The target is bacterial acyl carrier protein: MASTESKVRDLVNQHLSLDREPDFDVGLGESDVSSVDAVAFVKKVGEAFGVEIPAEQVAQFQNLRDLVNYLDSQAA

Our starting binder is a nanobody, numbered sequentially along its chain: QVQLQESGGGLVQPGGSLRLSCAASGSFSFILGMGWYRQAPGKQREQVATIGFFGIIYYADSVKGRFTISRDNAKNTVYLQMNSLKPEDTAVYYCNAEILFSIDEGVNSWGQGTQVTVSS

Every structure and outcome here is a model's prediction rather than an experimental finding.

The binder's Phe54, in CDR2, lies among the target's Leu28, Phe41, Val42, Phe61, Asn63, Leu64 and Leu67, with backbone hydrogen bonds to Leu28 and Phe61. Binder Glu98 grazes target Ser35. Can you tell me whether Phe54Tyr+Glu98Phe improves or worsens binding? It is predicted to worsen it greatly. No reliable pose emerges. Burying a hydroxyl in that greasy pocket may be costly, though either change could be responsible.

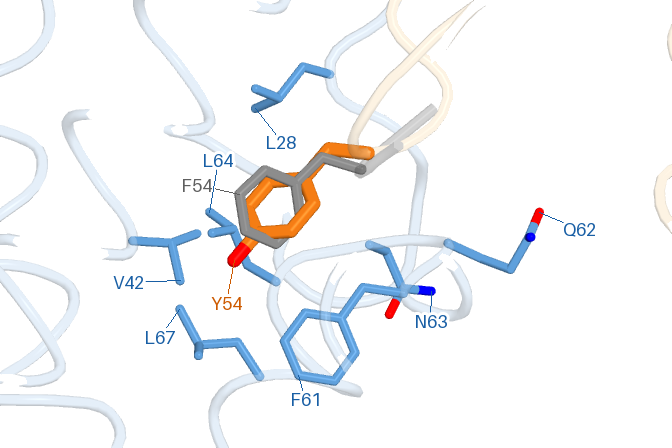
Phe54Tyr near target Leu28, Val42 and Phe61, with the old side chain gray, the new one orange and target residues blue. Here and below, any dashes link polar atoms that lie close in one sampled model; the discussion ignores those that don't recur across predictions.

Next door, binder Phe53 rests on the target's helical Ala38, Val39 and Val58. Is Phe53Tyr likely to strengthen binding? No, the prediction is neutral. Tyrosine keeps those contacts and adds target Ser35, but binder Phe54 loses its hydrogen bond to target Phe61, perhaps cancelling any gain.

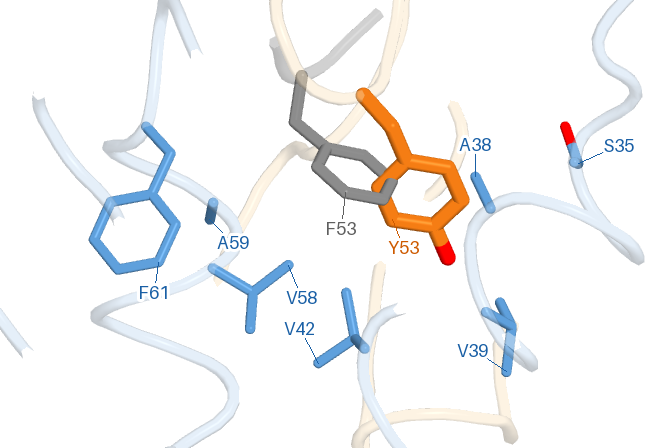
Phe53Tyr beside target Ser35, Ala38, Val39 and Val58.

Binder Phe54 fills the pocket, while Leu100, in CDR3, brushes target Ala55. Is Phe54Lys+Leu100Ile worth pursuing? No, it is expected to bind far worse. The binder cannot be placed with confidence, probably because a charged amine would give up water for hydrocarbon surroundings.

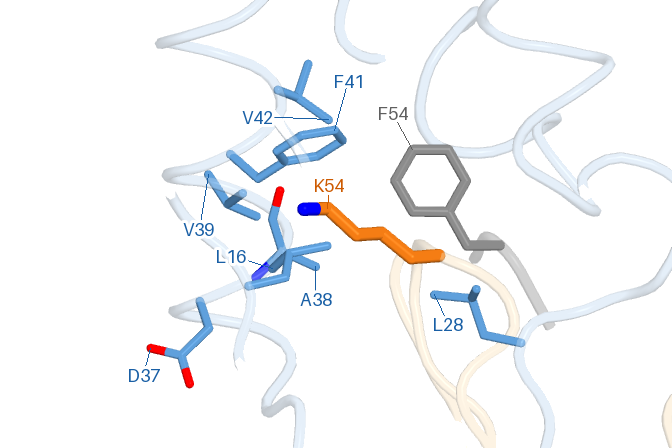
Phe54Lys, laid onto the parent's pose, near target Leu28, Phe41 and Val42.

The binder's Phe30, in CDR1, lies against target Glu56 and Ala59, and its Tyr59, in CDR2, against target Glu30. What do you predict for complex formation with Phe30Lys+Tyr59His? It is predicted to be favoured, and this design becomes the parent. His59 hydrogen-bonds to target Glu30, binder Asn73 gains a hydrogen bond to target Gln62, and Lys30 only skims its neighbours. The new bonds may help, as may a positive charge near acidic Glu56.

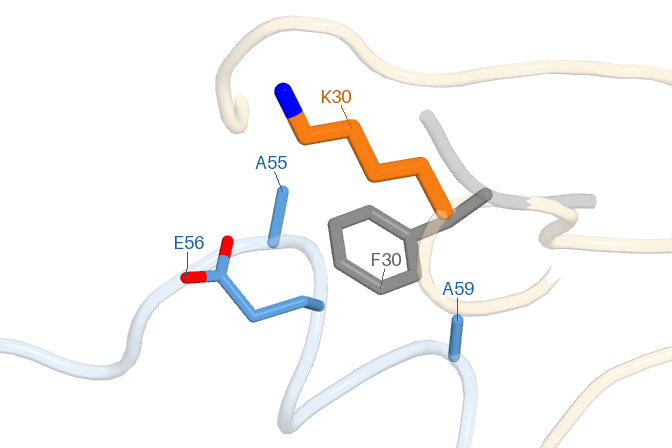
Phe30Lys beside target Ala55, Glu56 and Ala59.

Binder Ile57 touches target Gly29 and bonds to it backbone to backbone, while Phe54 occupies the pocket. Does Phe54Lys+Ile57Phe improve or worsen binding? It worsens predicted binding sharply, leaving no trustworthy pose. Lysine has now fared badly with different companions, which points to position 54.

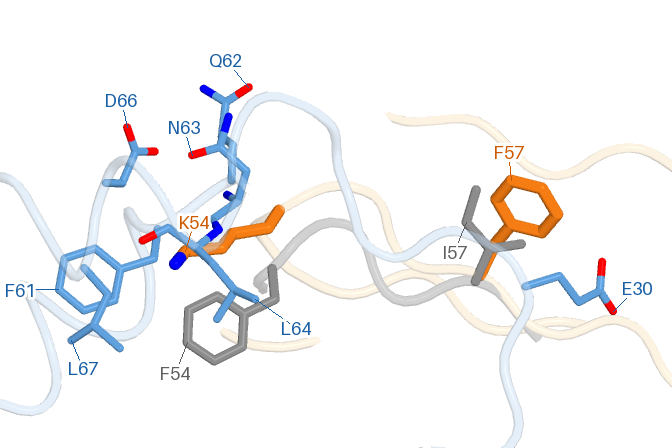
Phe54Lys+Ile57Phe, laid onto the parent's pose, near target Glu30, Phe61 and Leu64.

Binder Leu32, in CDR1, only just reaches target Val39, Val58 and Ala59, and binder Phe53 covers target Ala38, Val39 and Val58. Is Leu32Ile+Phe53Val likely to strengthen binding? Yes, by prediction, and we carry both forward. Ile32 settles on Ala59 and Val53 on Val58, while binder Ile57 gains a backbone hydrogen bond to target Ser31. The smaller residue at 53 may let CDR2 sit closer, but we cannot apportion the credit.

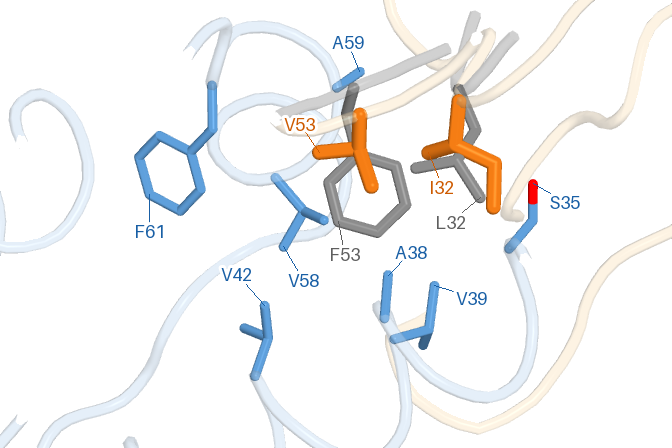
Leu32Ile+Phe53Val near target Ala38, Val39, Val58 and Ala59.

Beside the binder's pocket-filling Phe54, its Ile56 leans on target Leu28 and Val33. Is Phe54Trp+Ile56Val worth pursuing? No, modelled binding is much worse. Tryptophan enters the pocket but misses target Leu67, and valine keeps both neighbours. Hydrogen bonds from binder Gly55 to target Gln62 and binder Glu98 to target Ser35 disappear, suggesting that the larger ring disturbs the fit.

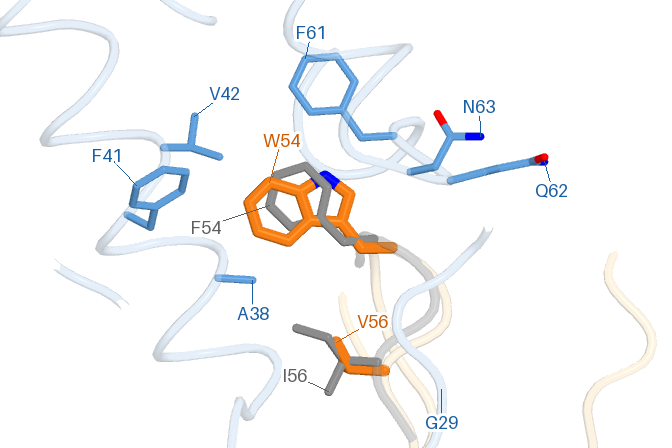
Phe54Trp+Ile56Val near target Gly29, Phe41, Val42 and Phe61.

Binder Ile32 touches target Ala59, and binder Ile56 touches target Leu28 and Val33. How would Ile32Pro+Ile56Val affect complex formation? It is predicted to be disfavoured. Both keep their partners, with Pro32 adding target Val39 and Val56 adding target Ala38, so these contacts do not explain the loss.

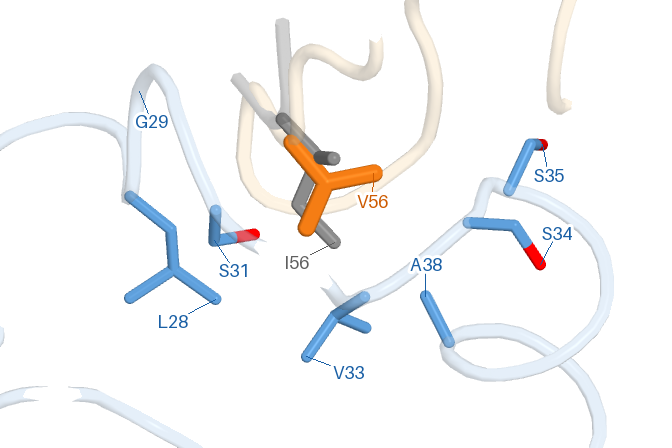
Ile56Val beside target Leu28, Val33 and Ala38.

The binder's Ile103, in CDR3, meets target Val39 and Lys43, while its Phe54 sits in the pocket. Can you tell whether Phe54His+Ile103Leu helps or hurts? It hurts computed binding badly. No dependable pose is found. Histidine is aromatic, but perhaps too small and polar for this pocket.

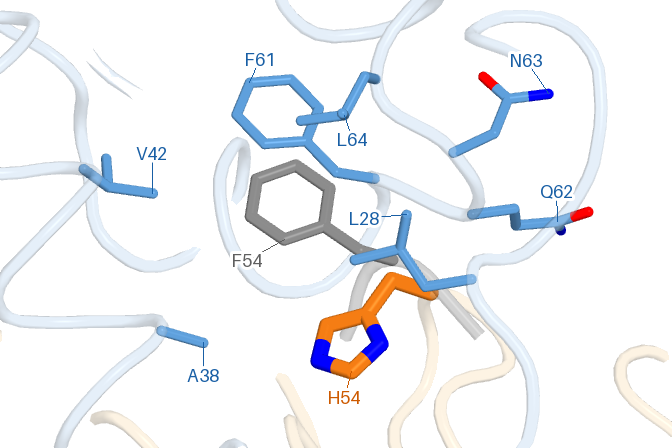
Phe54His, laid onto the parent's pose, near target Leu28, Val42 and Phe61.

Return to binder Ile32, on target Ala59, and binder Ile56, on target Leu28 and Val33. Is Ile32Leu+Ile56Thr likely to strengthen binding? No, it is expected to weaken it. Leu32 trades Ala59 for target Ser35 and Val39, while Thr56 brings a hydroxyl to the same hydrophobic neighbours. Either could be the cost.

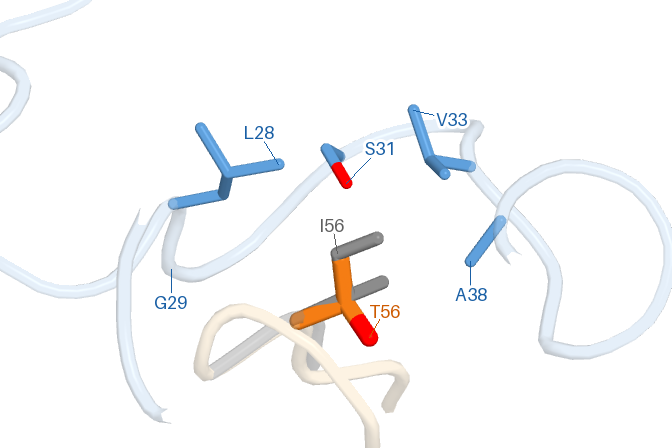
Ile56Thr beside target Leu28, Ser31 and Val33.

Binder Val53 rests only on target Val58. Is Val53Ile worth pursuing? Yes, it is predicted to bind better, and it becomes the parent. Isoleucine keeps Val58 and reaches target Ala38 and Ala59. This change stands alone, so it earns the credit, its extra carbon probably filling space between the helices.

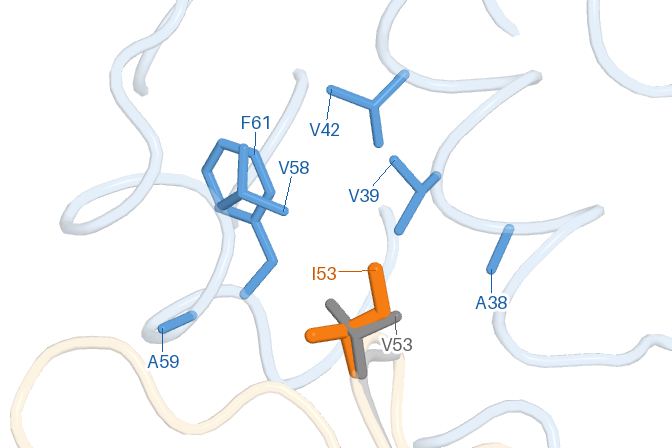
Val53Ile among target Ala38, Val58 and Ala59.

Binder Asp104, in CDR3, forms a salt bridge with target Lys43, and Phe54 still holds the pocket. What do you predict for Phe54Ser+Asp104Gly? Complex formation is predicted to be strongly disfavoured. There is no convincing pose to inspect, but serine could hardly fill the pocket and glycine has no charge to offer.

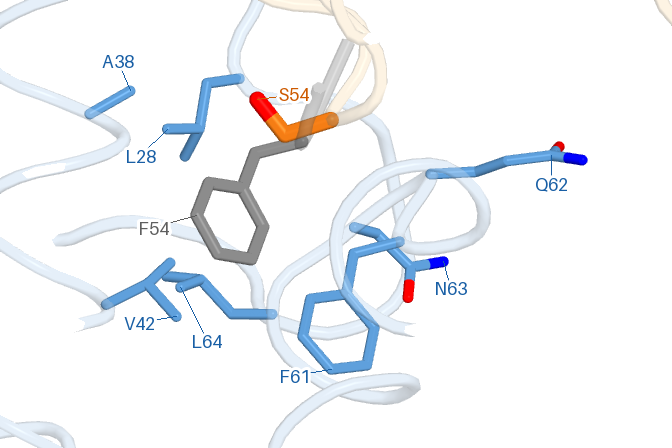
Phe54Ser, laid onto the parent's pose, near target Leu28, Val42 and Leu64.

In CDR2, Gly52 makes no lasting contact, while Gly55 bonds to the backbones of target Gly29 and Gln62. Does Gly52Ile+Gly55Asp improve or worsen binding? It improves predicted binding, so both changes join the parent. Ile52 reaches target Ser35, and Asp55 touches target Gly27, keeping the Gly29 bond but losing the one to Gln62. Added contact or a stiffer loop could explain the gain.

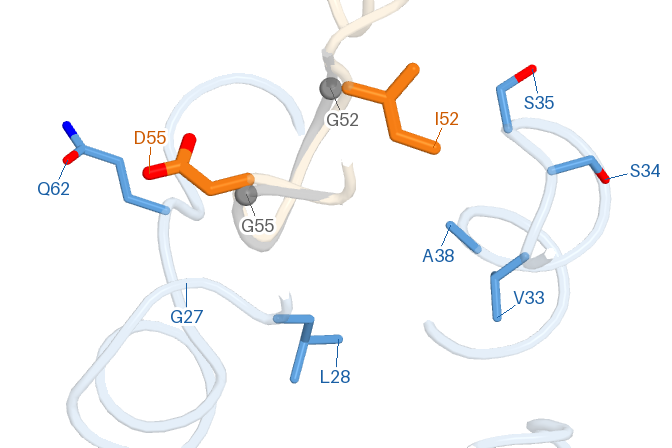
Gly52Ile+Gly55Asp near target Gly27, Ser35 and Gln62.

Binder Lys30 now lies along target Ala55 and Glu56, with binder Ile32 on target Ala59. Is Lys30Met+Ile32Phe likely to strengthen binding? No, modelled binding weakens. Met30 keeps only Glu56, Phe32 moves onto target Ser35, Val39 and Val58, and binder Leu100 loses its hold on target Val39, Ala55 and Val58. The ring may crowd CDR3 out, and the lost charge may also matter.

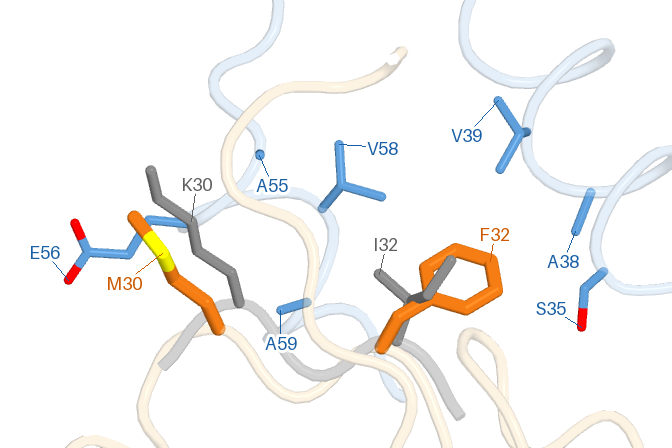
Lys30Met+Ile32Phe near target Val39, Glu56 and Val58.

Take that same binder Lys30, against target Ala55 and Glu56, with Phe54 in its pocket. Is Lys30Trp+Phe54Gln worth pursuing? No, it is computed to bind far worse. Its placement is uncertain, and a polar amide is probably a poor substitute for the buried ring, though tryptophan may contribute.

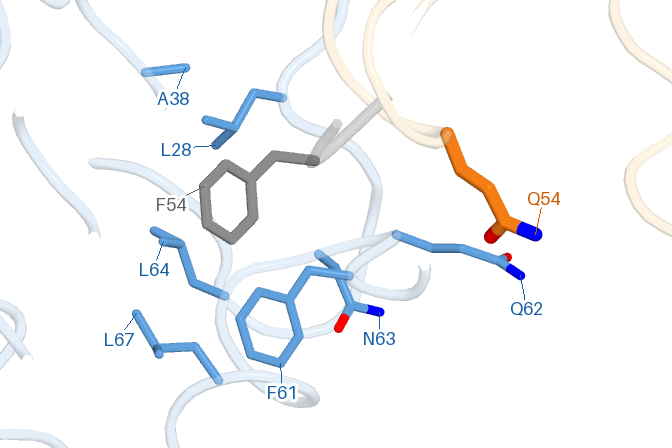
Phe54Gln, laid onto the parent's pose, near target Leu28, Phe61 and Leu67.

Binder Leu100 spans target Val39, Ala55 and Val58. What would Leu100Met do to complex formation? It is predicted to leave it about the same, so leucine stays. Methionine keeps Ala55 and Val58 but loses Val39, while binder Lys75 gains a hydrogen bond to the backbone of target Gln60. Either hydrophobic side chain seems adequate.

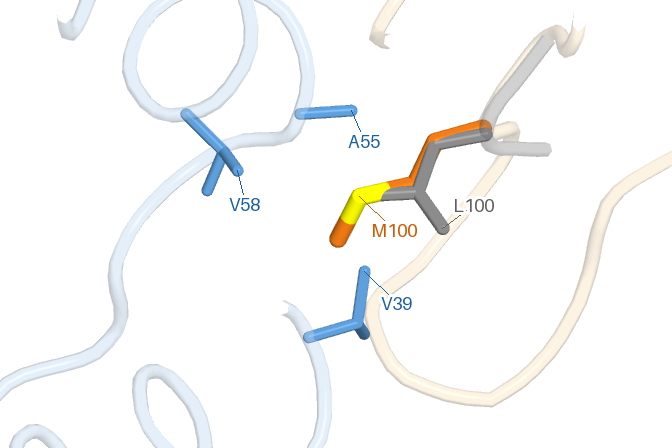
Leu100Met beside target Val39, Ala55 and Val58.

Binder Asp55 touches target Gly27 and bonds to the backbone of target Gly29. Can you tell me whether Asp55His improves or worsens binding? Neither; the prediction looks neutral, and aspartate stays. Histidine makes the same contacts, suggesting that the negative charge matters little.

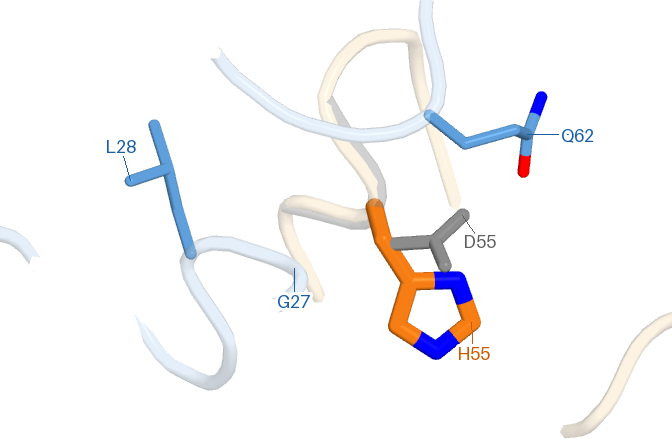
Asp55His near target Gly27, Leu28 and Gln62.

The best design carries Phe30Lys+Leu32Ile+Gly52Ile+Phe53Ile+Gly55Asp+Tyr59His. Its interface is confidently modelled, and it is predicted to bind far better than the starting nanobody.

Its sequence is: QVQLQESGGGLVQPGGSLRLSCAASGSFSKIIGMGWYRQAPGKQREQVATIIIFDIIYHADSVKGRFTISRDNAKNTVYLQMNSLKPEDTAVYYCNAEILFSIDEGVNSWGQGTQVTVSS

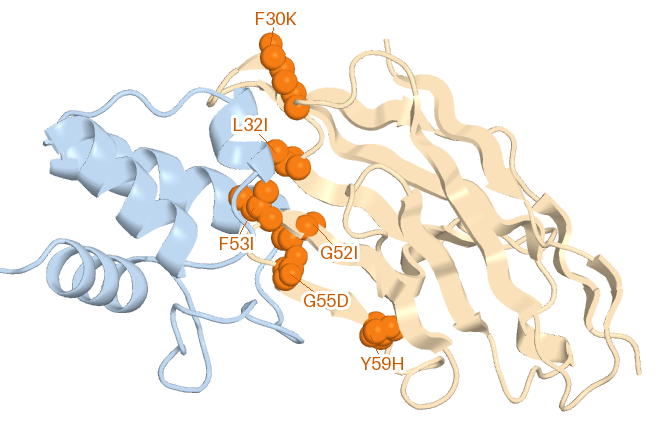
The final complex, with the target pale blue, the binder pale orange and the changed side chains as orange spheres.

So what does this target want? The predictions favour an interface carried by CDR2, with Phe54 in the hydrophobic pocket, isoleucines beside it at 53 and 56, and backbone hydrogen bonds from 54, 55 and 57 to the target's Leu28 to Ser31 loop. They also favour binder Lys30 near target Glu56, binder His59 bonding to target Glu30, and isoleucines at binder positions 32 and 52, though each arrives with another change. CDR3 supplies hydrophobic contacts at 100 and 103 and an acid facing target Lys43. Binder position 55 accepts aspartate or histidine, and 100 accepts leucine or methionine. Be wary of proline or an aromatic ring at 32 and of smaller or polar residues at 56. Above all, avoid replacing Phe54: although it is never changed alone, every design without it is predicted to bind far worse.